# Interface mutations in a minibinder against a Verrucomicrobiota four helix bundle protein

The target was a four helix bundle protein from Verrucomicrobiota.

Target sequence: MTNDEIRKNDQAPMTKYPRSVSRDEPVDSEERFWDEGARKPGQELHEGERVYDLEERTARFGEAIIGFAKKIPQNPVNNRLIEQLIGAATSIGANYCEADDGVSRKDFKNKVGTCRKEARETKFFLRMVAASQESLKPEARKLWQEAKELHLIFCAIWRK

Starting minibinder sequence: MSKGKYTKKELKEIIKELAKEHPEAGKKLLKALGNMTIENLIVILVDFMKEIGISPEEFLREIF

Here is the predicted structure of the unmutated complex.
């Protein structure tokens, strides 16, 4: 792993990124919950139109969470989880819109930090819903993967 | 391991280097790199790493 060669903008071909990184095997302990009892060796690519605009992507994620939440059976346990899930998931896009409207770099970074936190909380509550409603686990896992990616993206933006 | 900030130029260069190593997957992506924000370049980078089989988690931890 190289450290400082990225700082050279003139002609340096920088290879700071790890080339040995595994392609599709997650080493994250969180993934063990989702992989438990179900082996799906295939790679599922969403071959739909790619959304490179982060504001639009977070909005679509909130919409997907809303649609998912409507499928969750309503009872005292689940109703609390629904409130927490929707609150965290829709706050991701809402705070990013506020970050985009901010007047300073500090304000932007604070709002992006909130987006990061809400994405992590969304991952947690998706796991809670899946634990409560096993039949929803496959769909919850897809949303969890998106929340995980959003969290990574906001971590990178926040450190920038 | 860089603890500094990444510019748009540096992010585009990283994406272009990855695209060189994976020319079929990178072909359409390189045309889309036009006038994008840093945030959207990070989105593109994460998405491309998934497509070419590189773990975004490990890569972003090393870069950022």
């Amino acid at each position: 792993m190289t450290n400082d060669e990225i700082r050279k903008n003139d002609q340096a071909p920088m290879t700071k990124y790890p080339r040995s990184v595994s392609r599709d095997e997650p080493v994250d302990s969180e993934e063990r919950f989702w992989d438990e009892g179900a082996r799906k060796p295939g790679q599922e690519l969403h071959e739909g139109e790619r959304v490179y605009d982060l504001e639009e992507r977070t909005a679509r994620f909130g919409e997907a969470i809303i649609g998912f939440a409507k499928k969750i059976p309503q009872n005292p346990v689940n109703n609390r989880l629904i409130e927490q899930l929707i609150g965290a998931a829709t706050s991701i896009g809402a705070n990013y819109c506020e970050a985009d409207d901010g007047v300073s770099r500090k304000d932007f970074k604070n709002k992006v930090g909130t987006c990061r936190k809400e994405a992590r909380e969304t991952k947690f509550f998706l796991r809670m819903v899946a634990a409560s409603q096993e039949s929803l686990k496959p769909e919850a896992r897809k949303l969890w993967q998106e929340a995980k990616e959003l969290h990574l993206i906001f971590c990178a933006i926040w450190r920038k | 391991m860089s603890k500094g900030k990444y510019t748009k130029k540096e992010l585009k260069e990283i994406i272009k280097e990855l695209a060189k190593e994976h020319p079929e997957a990178g072909k359409k992506l390189l045309k889309a790199l036009g006038n994008m924000t840093i945030e959207n370049l990070i989105v593109i980078l994460v998405d491309f790493m998934k497509e070419i089989g590189i773990s975004p988690e490990e890569f972003l931890r090393e870069i950022f």

All structures described here, and all gains, losses and neutral effects, were computed rather than measured.

## 1. Met1→Trp

Replacing the binder's N-terminal Met1 with tryptophan left predicted affinity about the same. Neither the starting design nor the variant could be placed reliably on the target, so no contact could be assigned to the larger side chain. The starting design remained the running best.

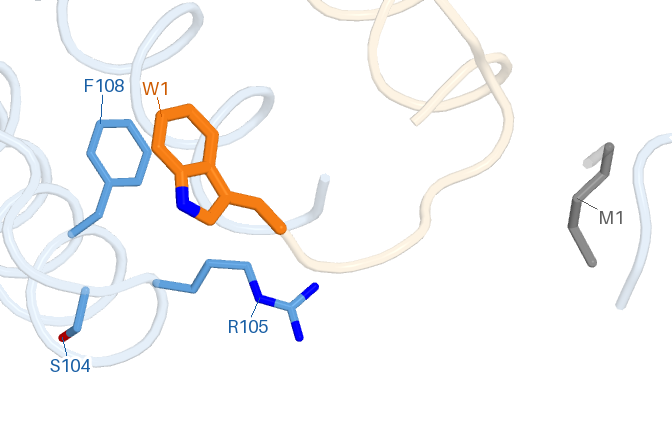
Met1→Trp near target Ser104, Arg105 and Phe108, with the old binder overlaid on the new pose, the old side chain in gray, the new one in orange and target residues in blue. Dashes in these pictures mark polar contacts in a single prediction; some don't hold up in repeat predictions, and the text doesn't count them.

## 2. Asn40→Leu and Ser55→Gln

Together, Asn40→Leu in binder helix 3 and Ser55→Gln in a loop were predicted to weaken binding. The first removed a polar amide and the second lengthened a polar side chain. With the pose still uncertain, contacts offered no explanation, and neither mutation could be singled out.

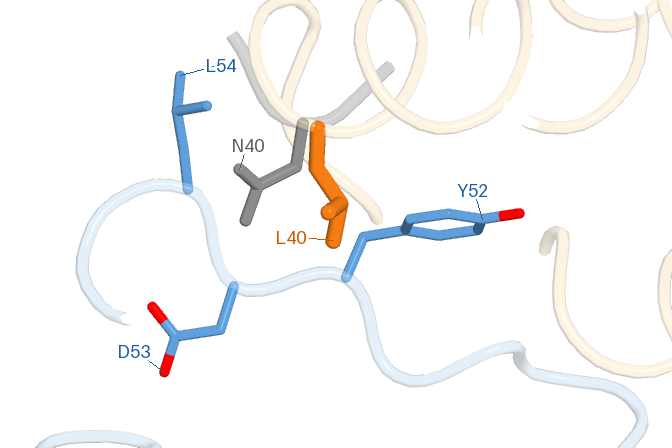
Asn40→Leu with target Tyr52, Asp53 and Leu54.

## 3. Glu51→Gln

Glu51→Gln, in binder helix 3, had essentially no effect on predicted affinity. It removed a negative charge while preserving side-chain size, but the binding mode stayed unresolved, and the mutation was not kept.

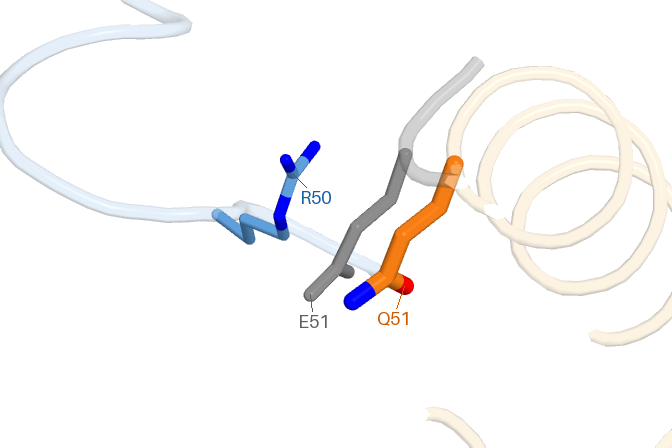
Glu51→Gln with target Arg50.

## 4. Asn40→Asp

Predicted affinity decreased with Asn40→Asp in binder helix 3. Aspartate resembles asparagine in shape, but it is charged and its side chain cannot donate a hydrogen bond. Both variants lacking Asn40 had now fared worse, which suggested a role for the amide, although no dependable pose was available to support this.

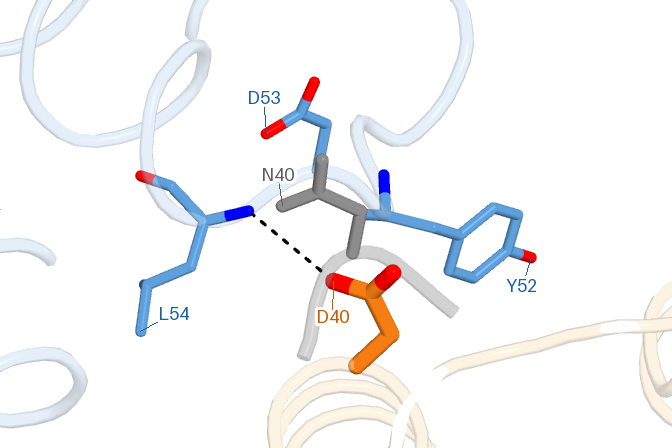
Asn40→Asp with target Tyr52, Asp53 and Leu54.

## 5. Ser2→Lys and Lys50→Glu

Combining Ser2→Lys in the binder's N-terminal loop with Lys50→Glu in helix 3 left predicted binding roughly unchanged. One position gained a positive charge and the other had its charge reversed, but the complex was too uncertain to identify partners for either. Neither mutation was retained.

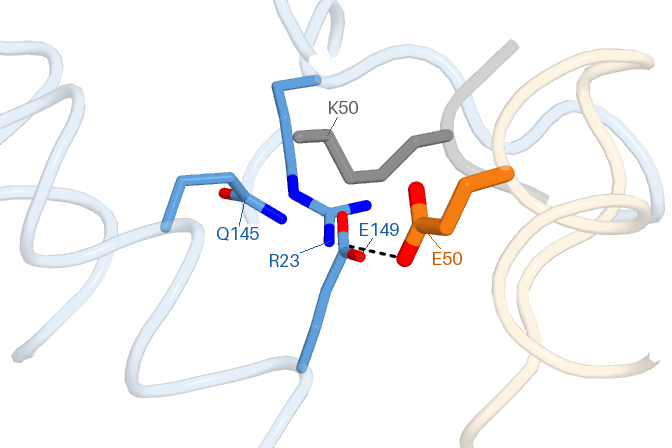
Lys50→Glu with target Arg23, Gln145 and Glu149.

## 6. Glu10→Trp and Val43→Phe

The variant carrying Glu10→Trp in binder helix 1 and Val43→Phe in helix 3 was predicted to bind more weakly. Both mutations introduced bulky aromatic rings, which may have been hard to accommodate. Without a reliable pose or separate variants, the cause remained open.

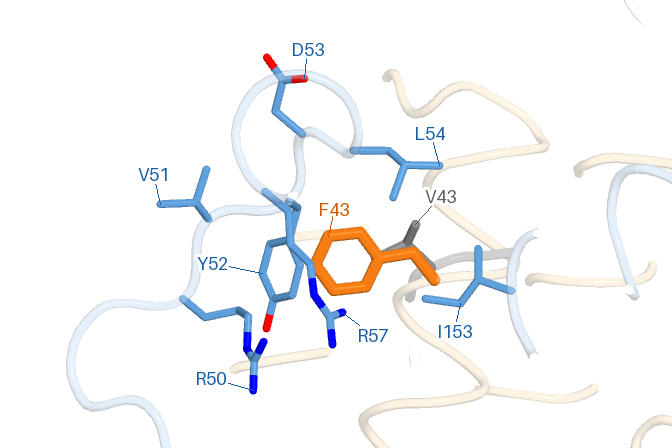
Val43→Phe with target residues including Tyr52, Leu54, Arg57 and Ile153.

## 7. Ser2→Glu

Ser2→Glu in the binder's N-terminal loop made no appreciable difference to predicted affinity. As with the earlier lysine, a charge at this position did not settle the binder on the target. The starting design was still the running best.

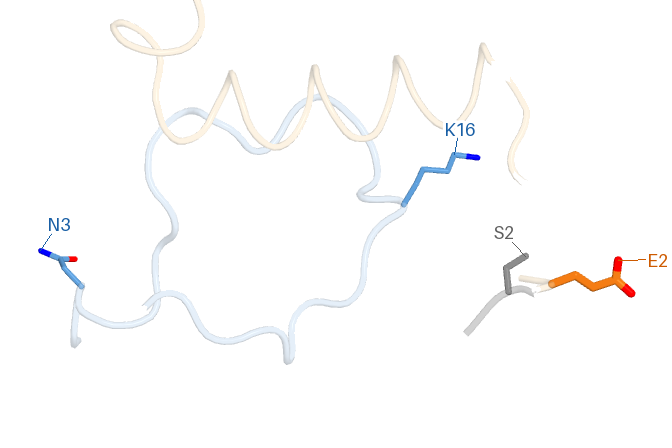
Ser2→Glu with target Asn3 and Lys16.

## 8. Ile44→Leu

With Ile44→Leu in binder helix 3, the modelled interface improved. The previously unplaced binder adopted a well-defined pose, in which Leu44 lay against target Tyr52. Leucine is as large as isoleucine and similarly hydrophobic, but it branches farther from the backbone and is more favorable in a helix. A better fit to the tyrosine ring, a steadier helix or both may have been responsible. This variant became the running best.

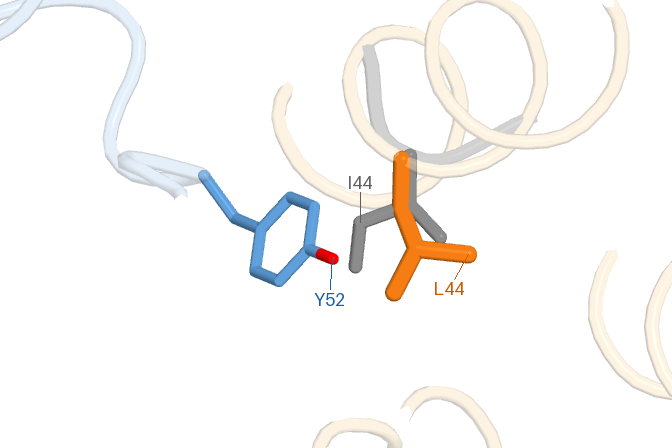
Ile44→Leu with target Tyr52, the old binder overlaid on the new pose.

## 9. Glu39→Asp

Predicted affinity held about level with Glu39→Asp in binder helix 3. Glu39 had rested against target Tyr96, Phe108 and Ile157. The shorter aspartate still touched Tyr96 and Ile157 and lost Phe108, while adding a hydrogen bond to Tyr96 and a salt bridge to target Lys160. The polar gains may have merely offset the lost packing, since such groups must shed water to pair. The running best kept Glu39.

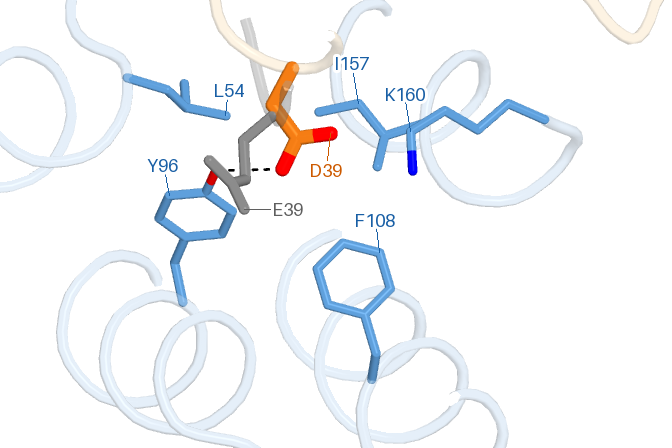
Glu39→Asp with target Leu54, Tyr96, Phe108, Ile157 and Lys160.

## 10. Phe64→Ser

Phe64→Ser, at the binder's C-terminus, was predicted to strengthen binding greatly. The phenylalanine had contacted target Ala156 and Arg159, whereas the serine sat against target Cys155 and hydrogen-bonded to the backbone of Ala156.

The binder also shifted. Its Tyr6 gained a hydrogen bond to the backbone of target Ala156 and packed against Ala156 and Lys160. In exchange, binder Ile42 lost contact with target Ala156 and Ile157, and binder Val43 with target Ile153. Removing the bulky ring plausibly let both terminal regions of the binder reach backbone groups near the end of the target's last helix. Ser64 was carried forward alongside Leu44.

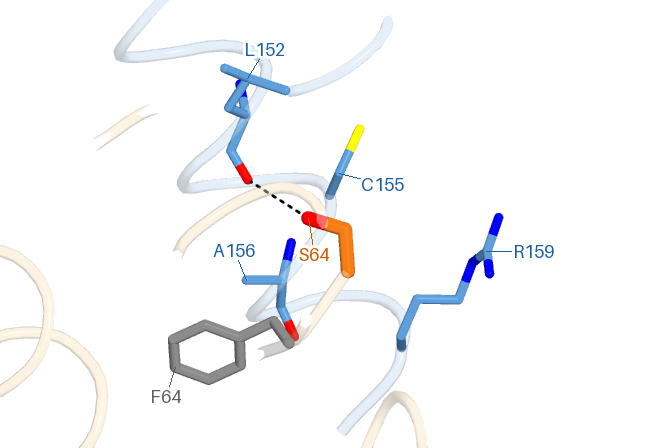
Phe64→Ser with target Leu152, Cys155, Ala156 and Arg159, the old binder overlaid on the new pose.

## 11. Ile42→Ala

Predicted affinity decreased sharply with Ile42→Ala in binder helix 3. Ile42 had made a hydrophobic contact with target Ile153, and with only a methyl group left there, the binder no longer had a defined position. The larger side chain probably filled space needed for the interface, for the binder's own fold or for both. Ile42 was retained.

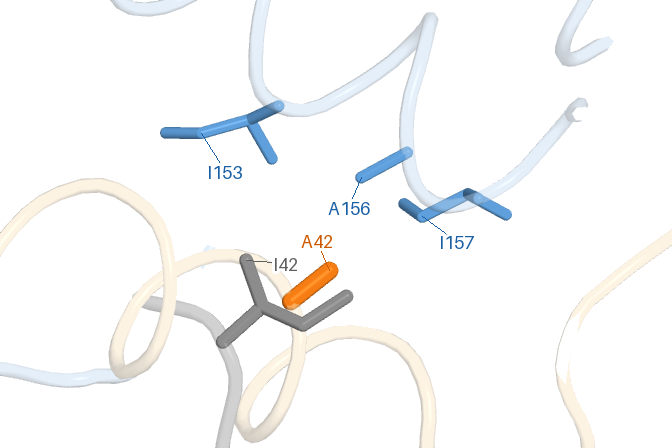
Ile42→Ala with target Ile153, Ala156 and Ile157.

## 12. Ile38→Lys and Glu57→Ala

When Ile38→Lys in binder helix 3 was paired with Glu57→Ala in helix 4, the modelled interface deteriorated severely. Ile38 had leaned on target Lys160, while Glu57 had formed a salt bridge with target Lys148 and touched Leu152. The variant could not be placed with confidence. A lysine near Lys160 could have been repelled, and alanine could not supply the salt bridge, so either mutation might have caused the loss. Both were discarded.

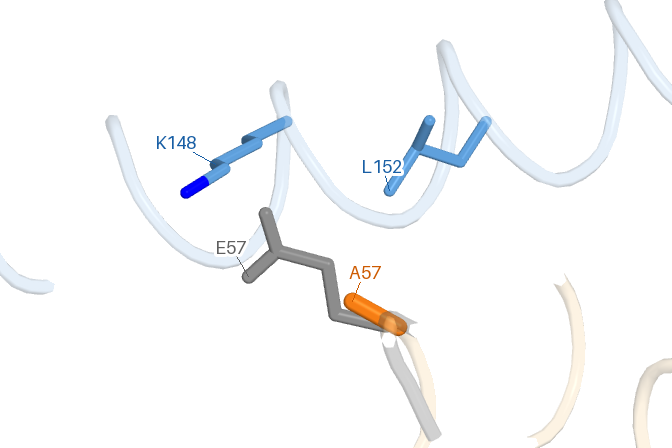
Glu57→Ala with target Lys148 and Leu152, the variant overlaid on the earlier design's pose.

## 13. Leu29→Tyr and Lys50→His

Leu29→Tyr in binder helix 2 and Lys50→His in helix 3 jointly increased predicted affinity. Tyr29 preserved the leucine's contact with target Tyr52, now through an aromatic side chain. Lys50 had packed against target Glu149 and formed a salt bridge with it, but had also lain near the positive charge of target Arg57. His50 kept the packing and formed a hydrogen bond to Glu149 instead.

Histidine is mostly uncharged at neutral pH, so it may have engaged the glutamate without repelling the arginine. The benefit could not be divided between the two mutations, and both entered the running best.

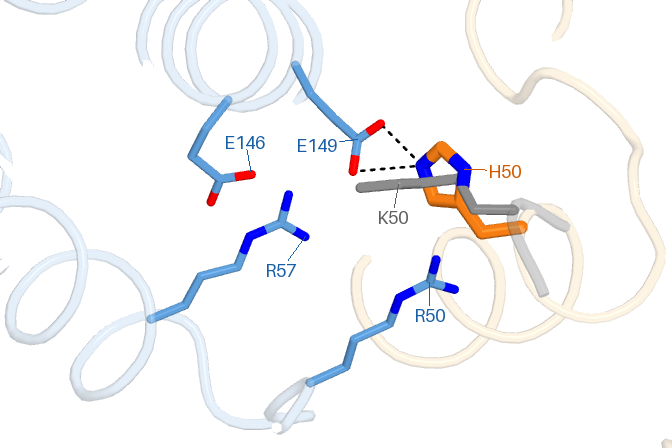
Lys50→His with target Arg50, Arg57, Glu146 and Glu149.

## 14. His50→Tyr

His50→Tyr in binder helix 3 was predicted to weaken binding substantially. Tyrosine still touched target Glu149, but the hydrogen bond disappeared and the binder moved. Binder Val46, Leu60 and Arg61 lost their contacts with target Glu149, Ile153 and Leu152, respectively. New contacts, from binder Ile38 to target Lys160 and from binder Val43 and Val46 to target Ile153, did not compensate. The longer side chain apparently could not reproduce histidine's hydrogen-bond geometry, and His50 stayed.

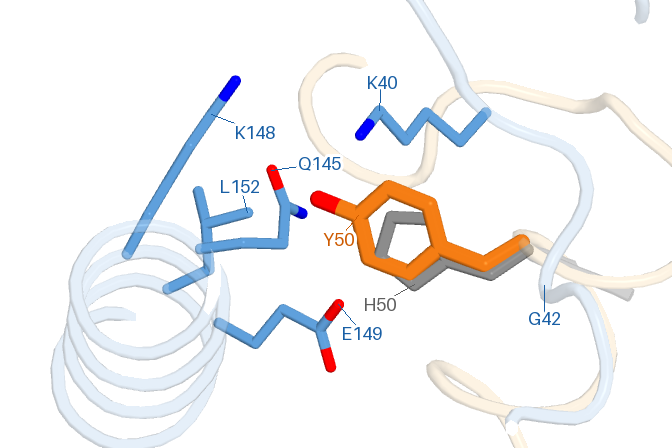
His50→Tyr with target residues including Gln145, Lys148, Glu149 and Leu152, the old binder overlaid on the new pose.

## 15. His50→Glu

At the same binder position, His50→Glu caused a large decrease in predicted affinity. The hydrogen bond and packing with target Glu149 gave way to two neighboring negative charges, making repulsion a likely cause. Glu50 had appeared without a net penalty in variant 5, but that design also carried Lys2 and had no settled interface to disrupt. The running best was unchanged.

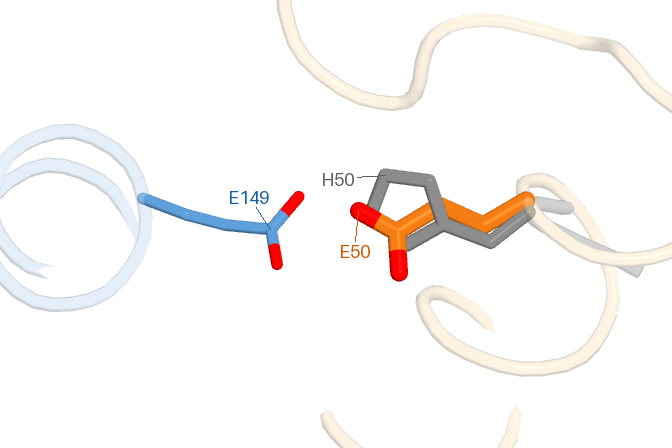
His50→Glu with target Glu149, the old binder overlaid on the new pose.

## 16. Gly4→Ser

The modelled interface deteriorated with Gly4→Ser in the binder's N-terminal loop. Gly4 had only grazed target Arg159 and Lys160, and serine brushed Arg159 alone. The larger change was at binder Tyr6, which lost its hydrogen bond to the backbone of target Ala156, as well as its backbone hydrogen bond and packing with target Lys160. Glycine may have permitted a loop conformation that held Tyr6 in place, and it was retained.

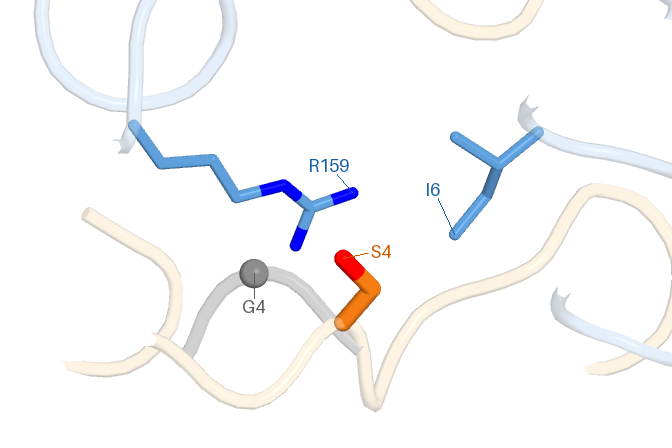
Gly4→Ser with target Ile6 and Arg159, the old binder overlaid on the new pose.

## Final design and target preferences

The best design overall was variant 13, which carried Leu29→Tyr, Ile44→Leu, Lys50→His and Phe64→Ser. Its interface was modelled with confidence, and it was predicted to bind far more strongly than the starting design.

Final sequence: MSKGKYTKKELKEIIKELAKEHPEAGKKYLKALGNMTIENLIVLLVDFMHEIGISPEEFLREIS

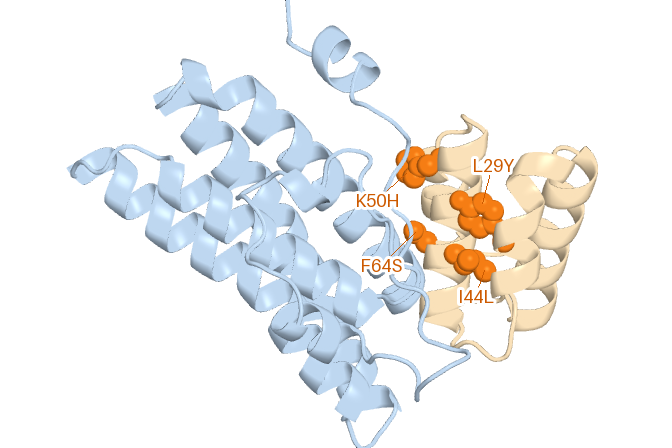
The whole final complex, with the target in pale blue, the binder in pale orange and side chains that differ from the start as orange spheres.

The predictions favored a binder that covered both the target loop around Tyr52 and the target's C-terminal helix. At the loop, binder position 44 was better served by leucine than by isoleucine, and binder Tyr29, Ala32 and Val43 added packing around Tyr52. Polar contacts bordered this cluster: binder Asp47 formed a salt bridge with target Arg50, and binder Asn40 hydrogen-bonded to the backbone of target Leu54.

Along the helix, the models favored a large hydrophobic side chain at binder position 42 against target Ile153, and a compact hydrogen-bonding one, histidine, at position 50 against target Glu149. Binder Glu57 paired with target Lys148, and binder Leu60 covered target Leu152 and Ile153, although neither was tested alone. At the helix end, the preferred arrangement was a small polar residue at binder position 64 and glycine at position 4, with Ser64 and Tyr6 both bonding to the backbone of target Ala156.

The predictions argued against truncating binder Ile42, placing glutamate or tyrosine at position 50, keeping phenylalanine at position 64 or exchanging Gly4 for serine. They also disfavored combining Ile38→Lys with Glu57→Ala and, on less certain evidence, replacing Asn40.